# Refining a nanobody against ferrous iron transport protein A

A phenylalanine sits between a proline and a histidine on a loop of ferrous iron transport protein A, from the TACK group of archaea. The starting nanobody surrounded that ring with CDR1 and CDR2, while CDR3 reached toward a nearby strand and helix.

Target sequence (possibly one domain of the protein): MNNSDENKKRVSLTELRAGESGTVVAIIPSHGRGRGCGHARRIMEMGITPGTRITVIGSAPFHGPIEVLVRGSRIVVGRGIAERIIVEVYRSNGKDD

Starting nanobody: QVQLVESGGGLVQAGGSLRLSCAASGFTIRNSWLYWYRQAPGKEREWVAAINDDGSRTRYADSVKGRFTISRDNAKNTVYLQMNSLKPEDTAVYYCNVIHPTPTGLYDKYWGQGTQVTVSA

Nothing here was made or measured; all structures and binding effects are predictions. Residues are numbered sequentially along each chain, not by an antibody scheme. Each round changed the parent, meaning the best nanobody so far, and was compared with it.

## Round 1: Y35K

The nanobody's Y35, in CDR1, lay against target A60 and P61 and hydrogen-bonded to the P61 backbone. With lysine there, the modelled interface deteriorated sharply, and the change was dropped. No reliable binding arrangement emerged. A flexible, charged chain is probably a poor substitute for a ring against these nonpolar residues.

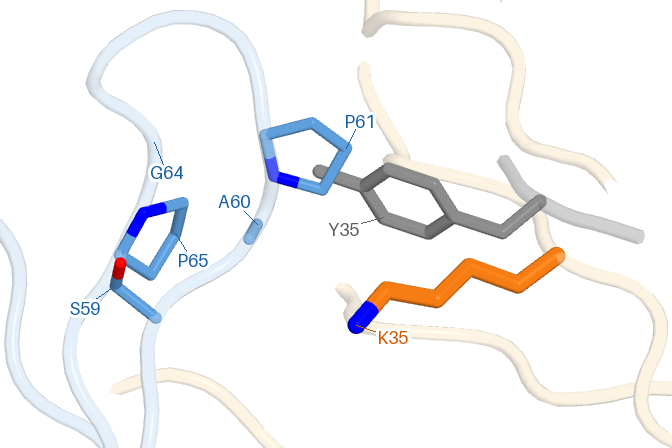
Y35K near target A60, P61 and P65, with the old side chain gray, the new one orange and target residues blue. These views use one predicted model apiece and draw its polar contacts as dashes; the discussion ignores those that don't recur across predictions.

## Round 2: W33Y

Also in CDR1, W33 spanned the target from F62 through P65. Tyrosine was predicted to be tolerated, but offered no advantage and was not kept. It retained G64 and P65 while giving up F62 and H63, suggesting that a smaller ring covered the part that mattered.

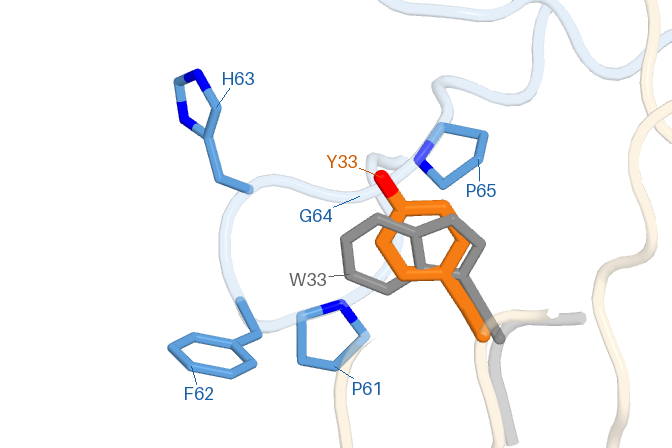
W33Y beside target F62, H63, G64 and P65.

## Round 3: L106I

L106 in CDR3 touched target M46 and V77. Its isomer isoleucine left the modelled interaction about as strong as before, so the parent stayed. I106 reached only M46, which hints that this contact with V77 was dispensable.

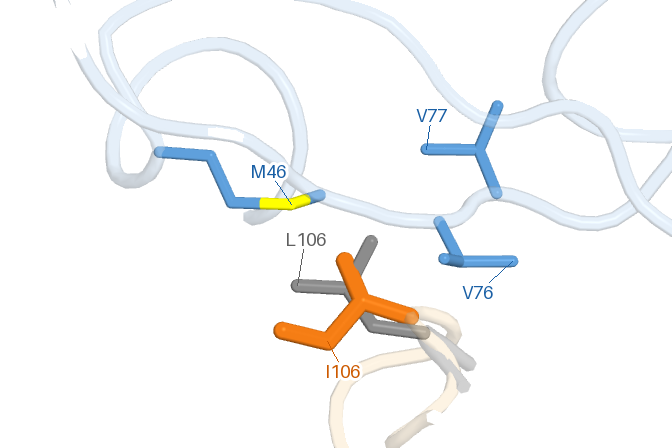
L106I with target M46, V76 and V77.

## Round 4: G105A

The neighboring CDR3 residue, G105, only grazed target G78 and I81. Alanine made no appreciable difference to predicted binding and was set aside. It brushed M46 and I81, apparently finding room for its methyl group but little to grip.

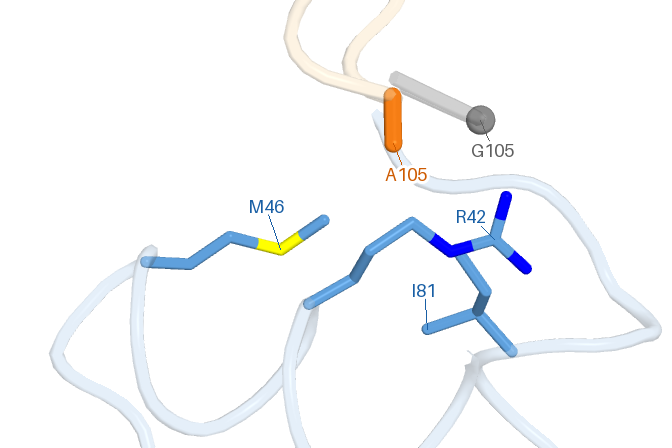
G105A near target R42, M46 and I81.

## Round 5: R57G

R57 in CDR2 rested against target F62. Removing its side chain improved the modelled interface greatly, and R57G entered the parent. Glycine hardly touched F62, so the contacts do not explain the gain. Perhaps the long, charged arginine was costly to accommodate, or glycine let CDR2 adopt a more favorable turn.

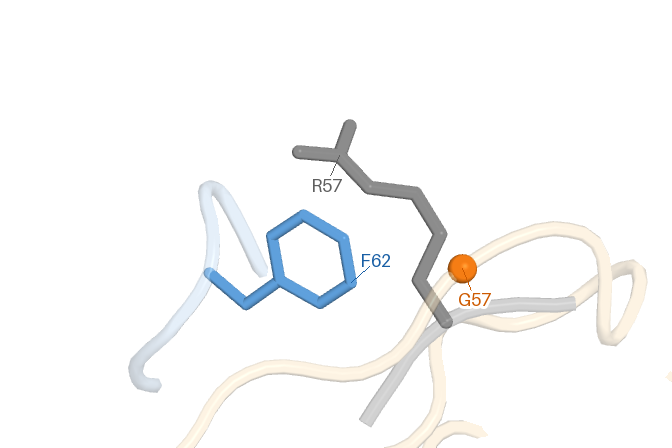
R57G next to target F62.

## Round 6: G105P

In the new parent, G105 made glancing contact with target R42, G78 and I81. Proline was predicted to be tolerated without benefit, and glycine stayed. The ring settled against R42, but that contact alone seemed to add little.

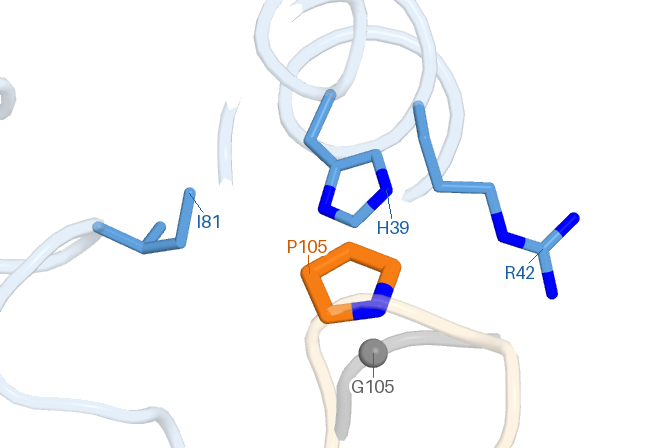
G105P facing target H39, R42 and I81.

## Round 7: T58E + G105R + K109I

T58 in CDR2 skimmed target F62, G105 lay loosely by R42, G78 and I81, and K109 in CDR3 formed a salt bridge with E67. Together the changes were predicted to be severely damaging and were discarded. The complex could not be modelled with confidence. Losing the salt bridge and placing arginine near the target's own R42 are both plausible causes, but neither was isolated.

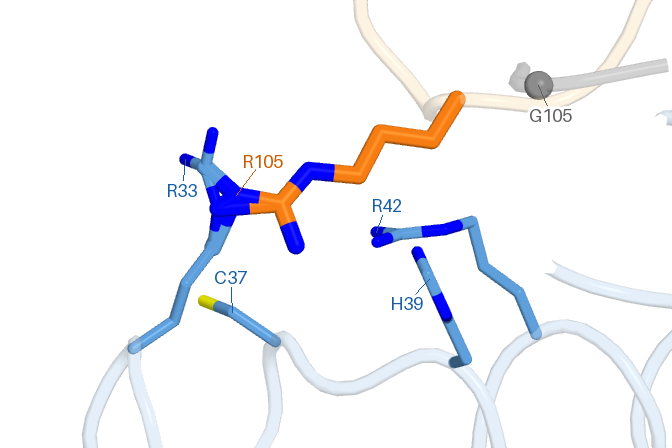
G105R with target R33, C37, H39 and R42.

## Round 8: A50V + T58I + Y107N

A50 in CDR2 contacted target F62, which T58 just brushed. Y107 in CDR3 covered P65, V76, V77 and G78, and its backbone hydrogen-bonded to that of V76. The modelled interaction became much weaker, leaving the parent in place. No dependable placement was found. Asparagine offers little nonpolar surface, though the larger residues near F62 could also have contributed.

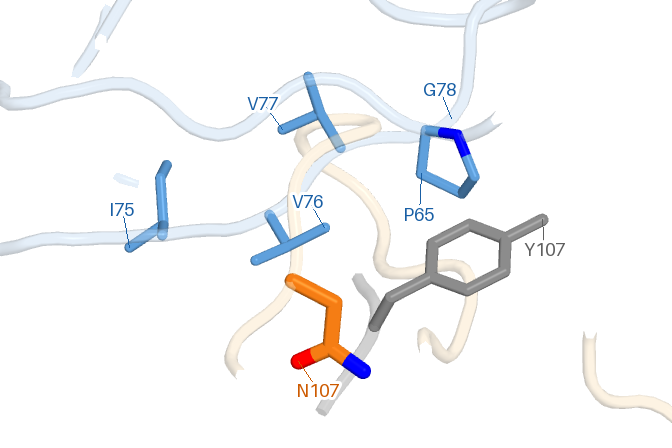
Y107N, laid onto the parent's pose, near target P65, V76, V77 and G78.

## Round 9: I99F

I99 in CDR3 touched only target P65. Phenylalanine was predicted to be advantageous and was carried forward alongside R57G. It kept P65 and added A60 and V76. The longer, flat side chain probably filled nonpolar space between these residues that isoleucine could not reach.

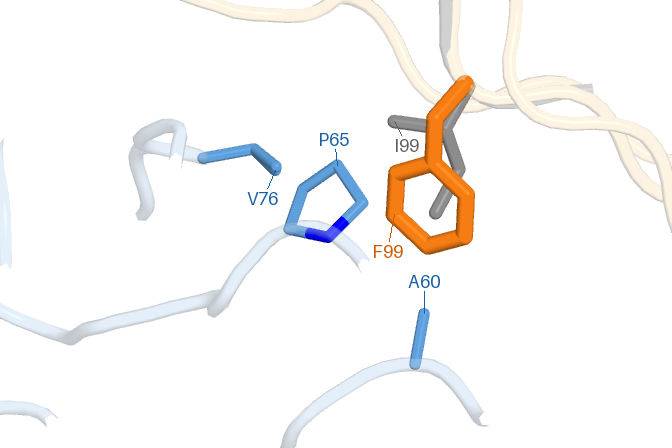
I99F among target A60, P65 and V76.

## Round 10: Y35K

Lysine was tried again on the updated parent, where Y35 still contacted target A60 and P61 and bonded to the P61 backbone. The modelled interface deteriorated badly, so tyrosine remained.

K35 made no lasting contact, and its neighbors changed partners. Nanobody W33 gained A60, and A50 and R59 gained P61, while W47 lost P61, A50 lost F62 and F99 lost A60. This suggests that Y35 helped seat the whole target loop.

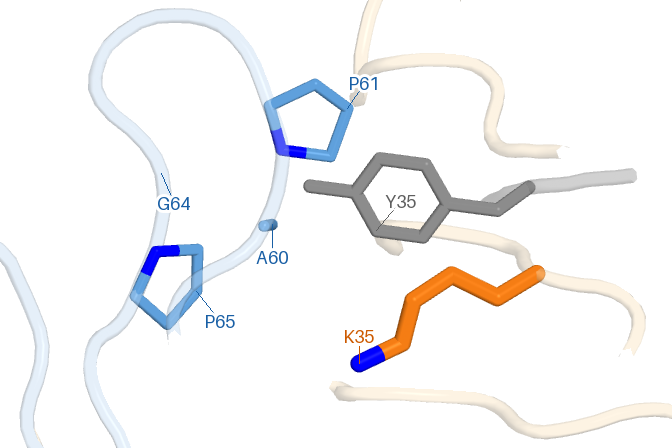
Y35K with target A60, P61, G64 and P65.

## Round 11: Y35M + Y107L + K109Y

These changes replaced Y35 at target A60 and P61, Y107 over P65 and the V76 to G78 stretch, and K109 opposite E67. Predicted binding fell steeply, and none was retained. The variant had no convincing bound position. Both tyrosine rings and the salt bridge disappeared at once, so the cost cannot be apportioned.

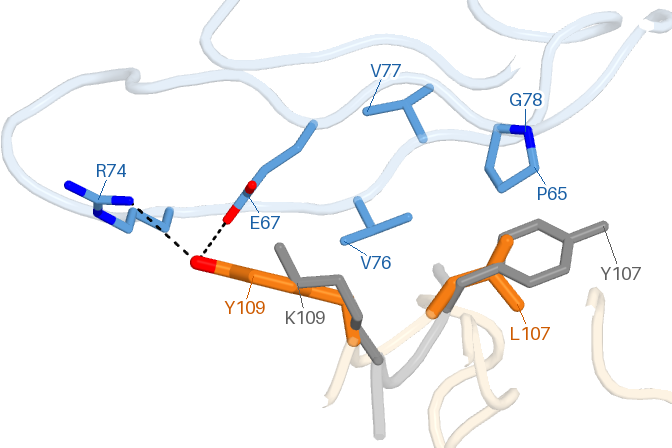
Y107L + K109Y near target P65, E67, R74 and V76.

## Round 12: Y107W

This time Y107 alone was changed, at its site on target P65, V76, V77 and G78. Tryptophan made the modelled interaction much weaker and was rejected. Yet it kept the same partners and the backbone hydrogen bond to V76, so the contacts leave the loss unexplained. The position may need tyrosine's particular shape or hydroxyl group.

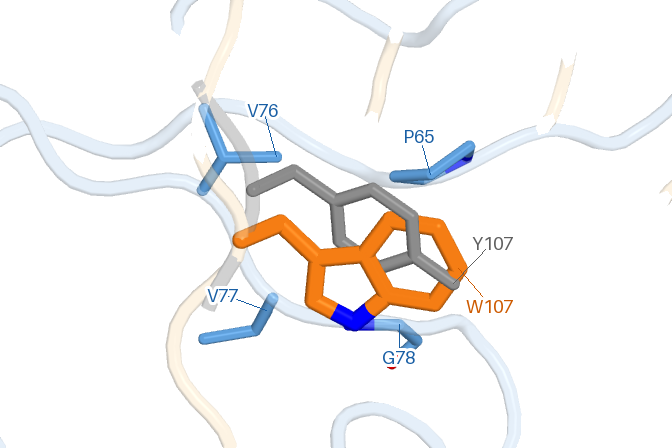
Y107W over target P65, V76, V77 and G78.

## Round 13: N52Y + R59T + Y107T

N52 and R59 in CDR2 both flanked target F62, while Y107 lay along the V76 strand. The combination was predicted to be highly damaging, and the parent stood. How it would sit on the target was uncertain. Threonine cannot cover what tyrosine did, but the reshaped pocket around F62 may have mattered too.

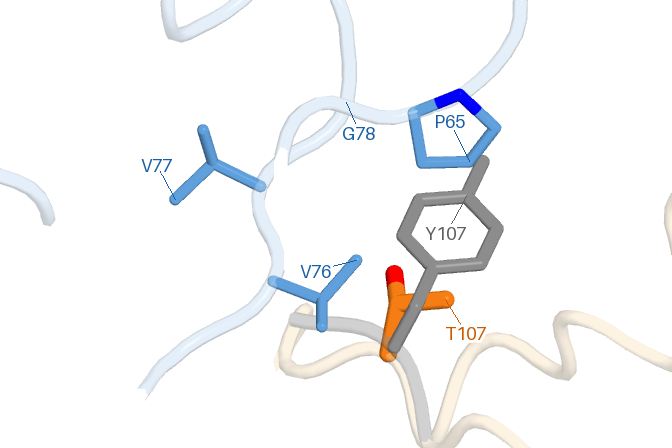
Y107T, superimposed on the parent's pose, with target P65, V76, V77 and G78.

## Round 14: Y35W

Y35, with its contacts to target A60 and P61 and its hydrogen bond, was exchanged for a larger aromatic residue. The modelled interface deteriorated heavily, and the change went no further. W35 touched only A60, and nanobody F99 lost its own contact there. Taken with the lysine results, this suggests that both tyrosine's size and the placement of its hydroxyl suited the site.

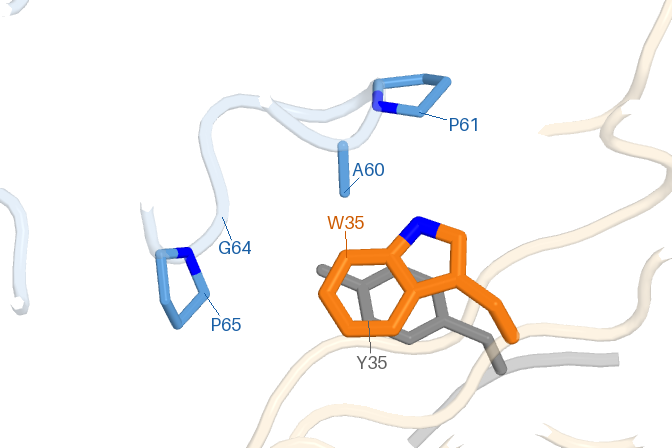
Y35W beside target A60, P61, G64 and P65.

## Round 15: W33Y + T102S + G105P

In this parent, W33 contacted target H63, G64 and P65, T102 in CDR3 had no steady partner, and G105 grazed G78 and I81. The modelled interface improved, and all three changes joined the parent.

Y33 lay on G64 and P65, and S102 still had no stable target contact. P105 nestled against the helical residues H39, R42, I43 and I81, with a backbone hydrogen bond to G78. Nanobody T104 gained a backbone hydrogen bond to R42.

A stiffer CDR3 may have seated better against the target. However, W33Y and G105P had each been neutral on earlier parents and T102S was never tried alone, so the credit belongs to the combination.

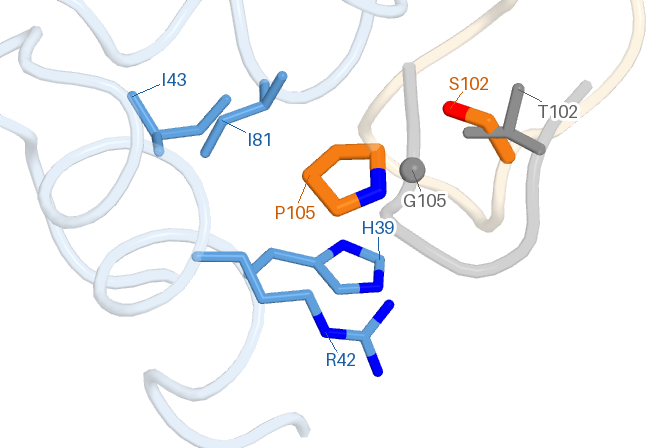
G105P + T102S with target H39, R42, I43 and I81.

## Round 16: T104E

T104 in CDR3 now made that backbone hydrogen bond to target R42. Glutamate was predicted to be very damaging and was not adopted. E104 had no persistent partner, and nanobody Y107 lost contact with V77. Although a nearby arginine might seem to invite an acid, the change probably disturbed the shape of CDR3 instead.

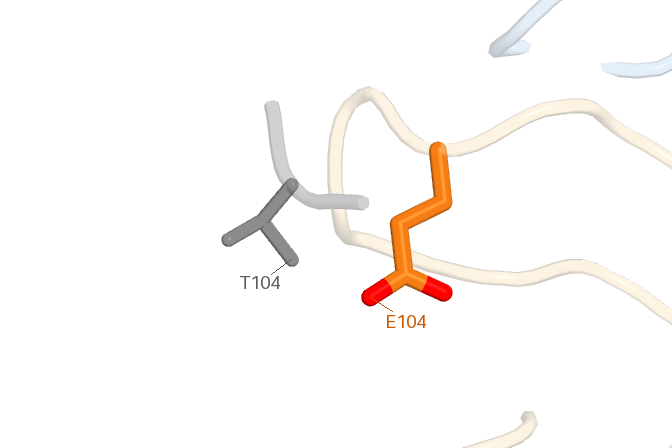
T104E, with the parent laid onto the new pose and no target residue close enough to draw.

## Round 17: Y33V + I51Y + Y107M

Y33 covered target G64 and P65, I51 in CDR2 only skirted F62, and Y107 occupied its patch around V76. The modelled interaction weakened drastically, so the parent was unchanged. No trustworthy complex resulted. Removing rings from both sides of P65 may have hurt, as may the added bulk at position 51.

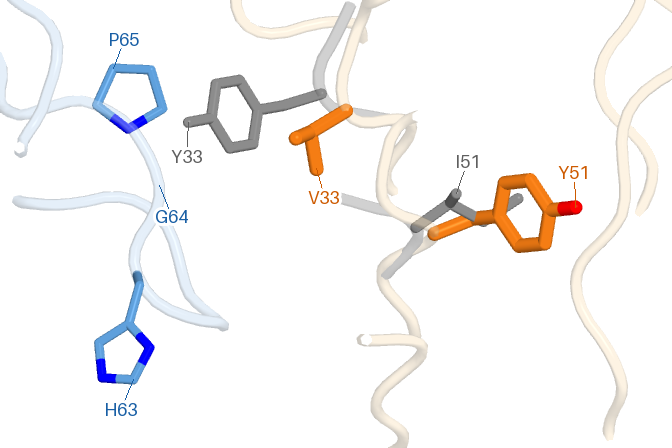
Y33V + I51Y, placed on the parent's pose, near target H63, G64 and P65.

## Round 18: Y107Q

Glutamine replaced only Y107, the ring lying across target P65, V76, V77 and G78. The predicted damage was severe, and tyrosine was kept. The nanobody found no well-defined position on the target. A flexible, polar side chain presumably covered this nonpolar patch poorly, and since tryptophan also fared badly, the need seems specific to tyrosine among the residues tried.

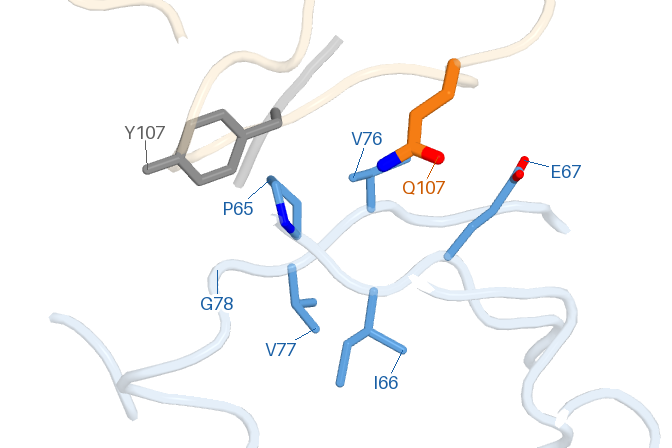
Y107Q, overlaid on the parent's pose, with target P65, E67, V76 and G78.

## Round 19: Y33S

Y33 lay against target G64 and P65. With serine the modelled interaction got weaker, and the change was left out. S33 scarcely reached P65, and a new contact between nanobody W47 and target F62 did not compensate. Since both tryptophan and tyrosine served here, a broad ring probably matters more than a hydroxyl.

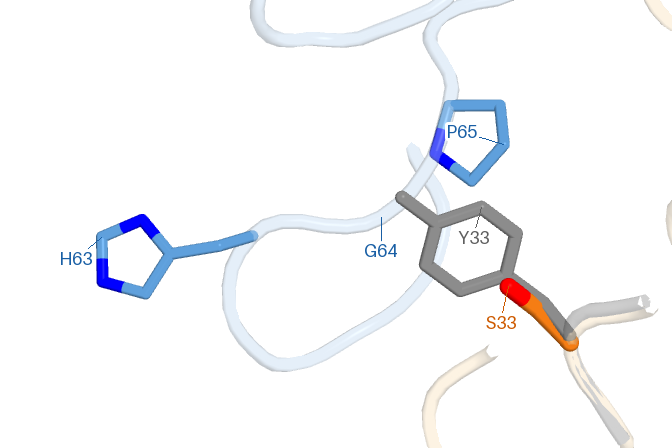
Y33S near target H63, G64 and P65.

## The resulting nanobody

The best design came from round 15 and carried W33Y + R57G + I99F + T102S + G105P. Its modelled interface was much better than the starting one and was predicted with confidence.

Final nanobody: QVQLVESGGGLVQAGGSLRLSCAASGFTIRNSYLYWYRQAPGKEREWVAAINDDGSGTRYADSVKGRFTISRDNAKNTVYLQMNSLKPEDTAVYYCNVFHPSPTPLYDKYWGQGTQVTVSA

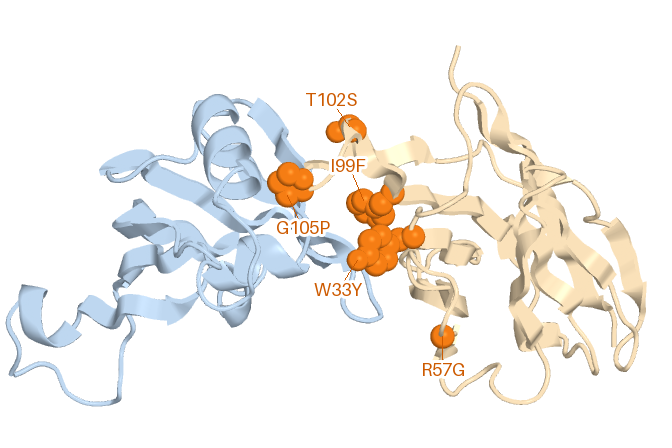
The whole final complex, with the target pale blue, the nanobody pale orange and side chains that differ from the start as orange spheres.

## What this target wants from a binder

The predictions favor aromatic side chains fitted closely around the target's prolines. Binder Y35 covers A60 and P61 and bonds to the P61 backbone, with framework Y37 and W47 alongside. Y107 covers P65 and V76 through G78, pairing its backbone with V76. Position 99 does better with phenylalanine than isoleucine, and position 33 accepts tyrosine or tryptophan over G64 and P65.

Around target F62, the favored design keeps A50, N52 and R59, with glycine rather than arginine at 57. On the helical side it uses T104 and P105, the proline having helped only in combination, and either leucine or isoleucine appears to suit M46 at position 106. K109 pairs with target E67, though its value was never tested alone.

The predictions argue against serine at 33, glutamate at 104 and, above all, replacing Y35 or Y107, even with a larger aromatic ring.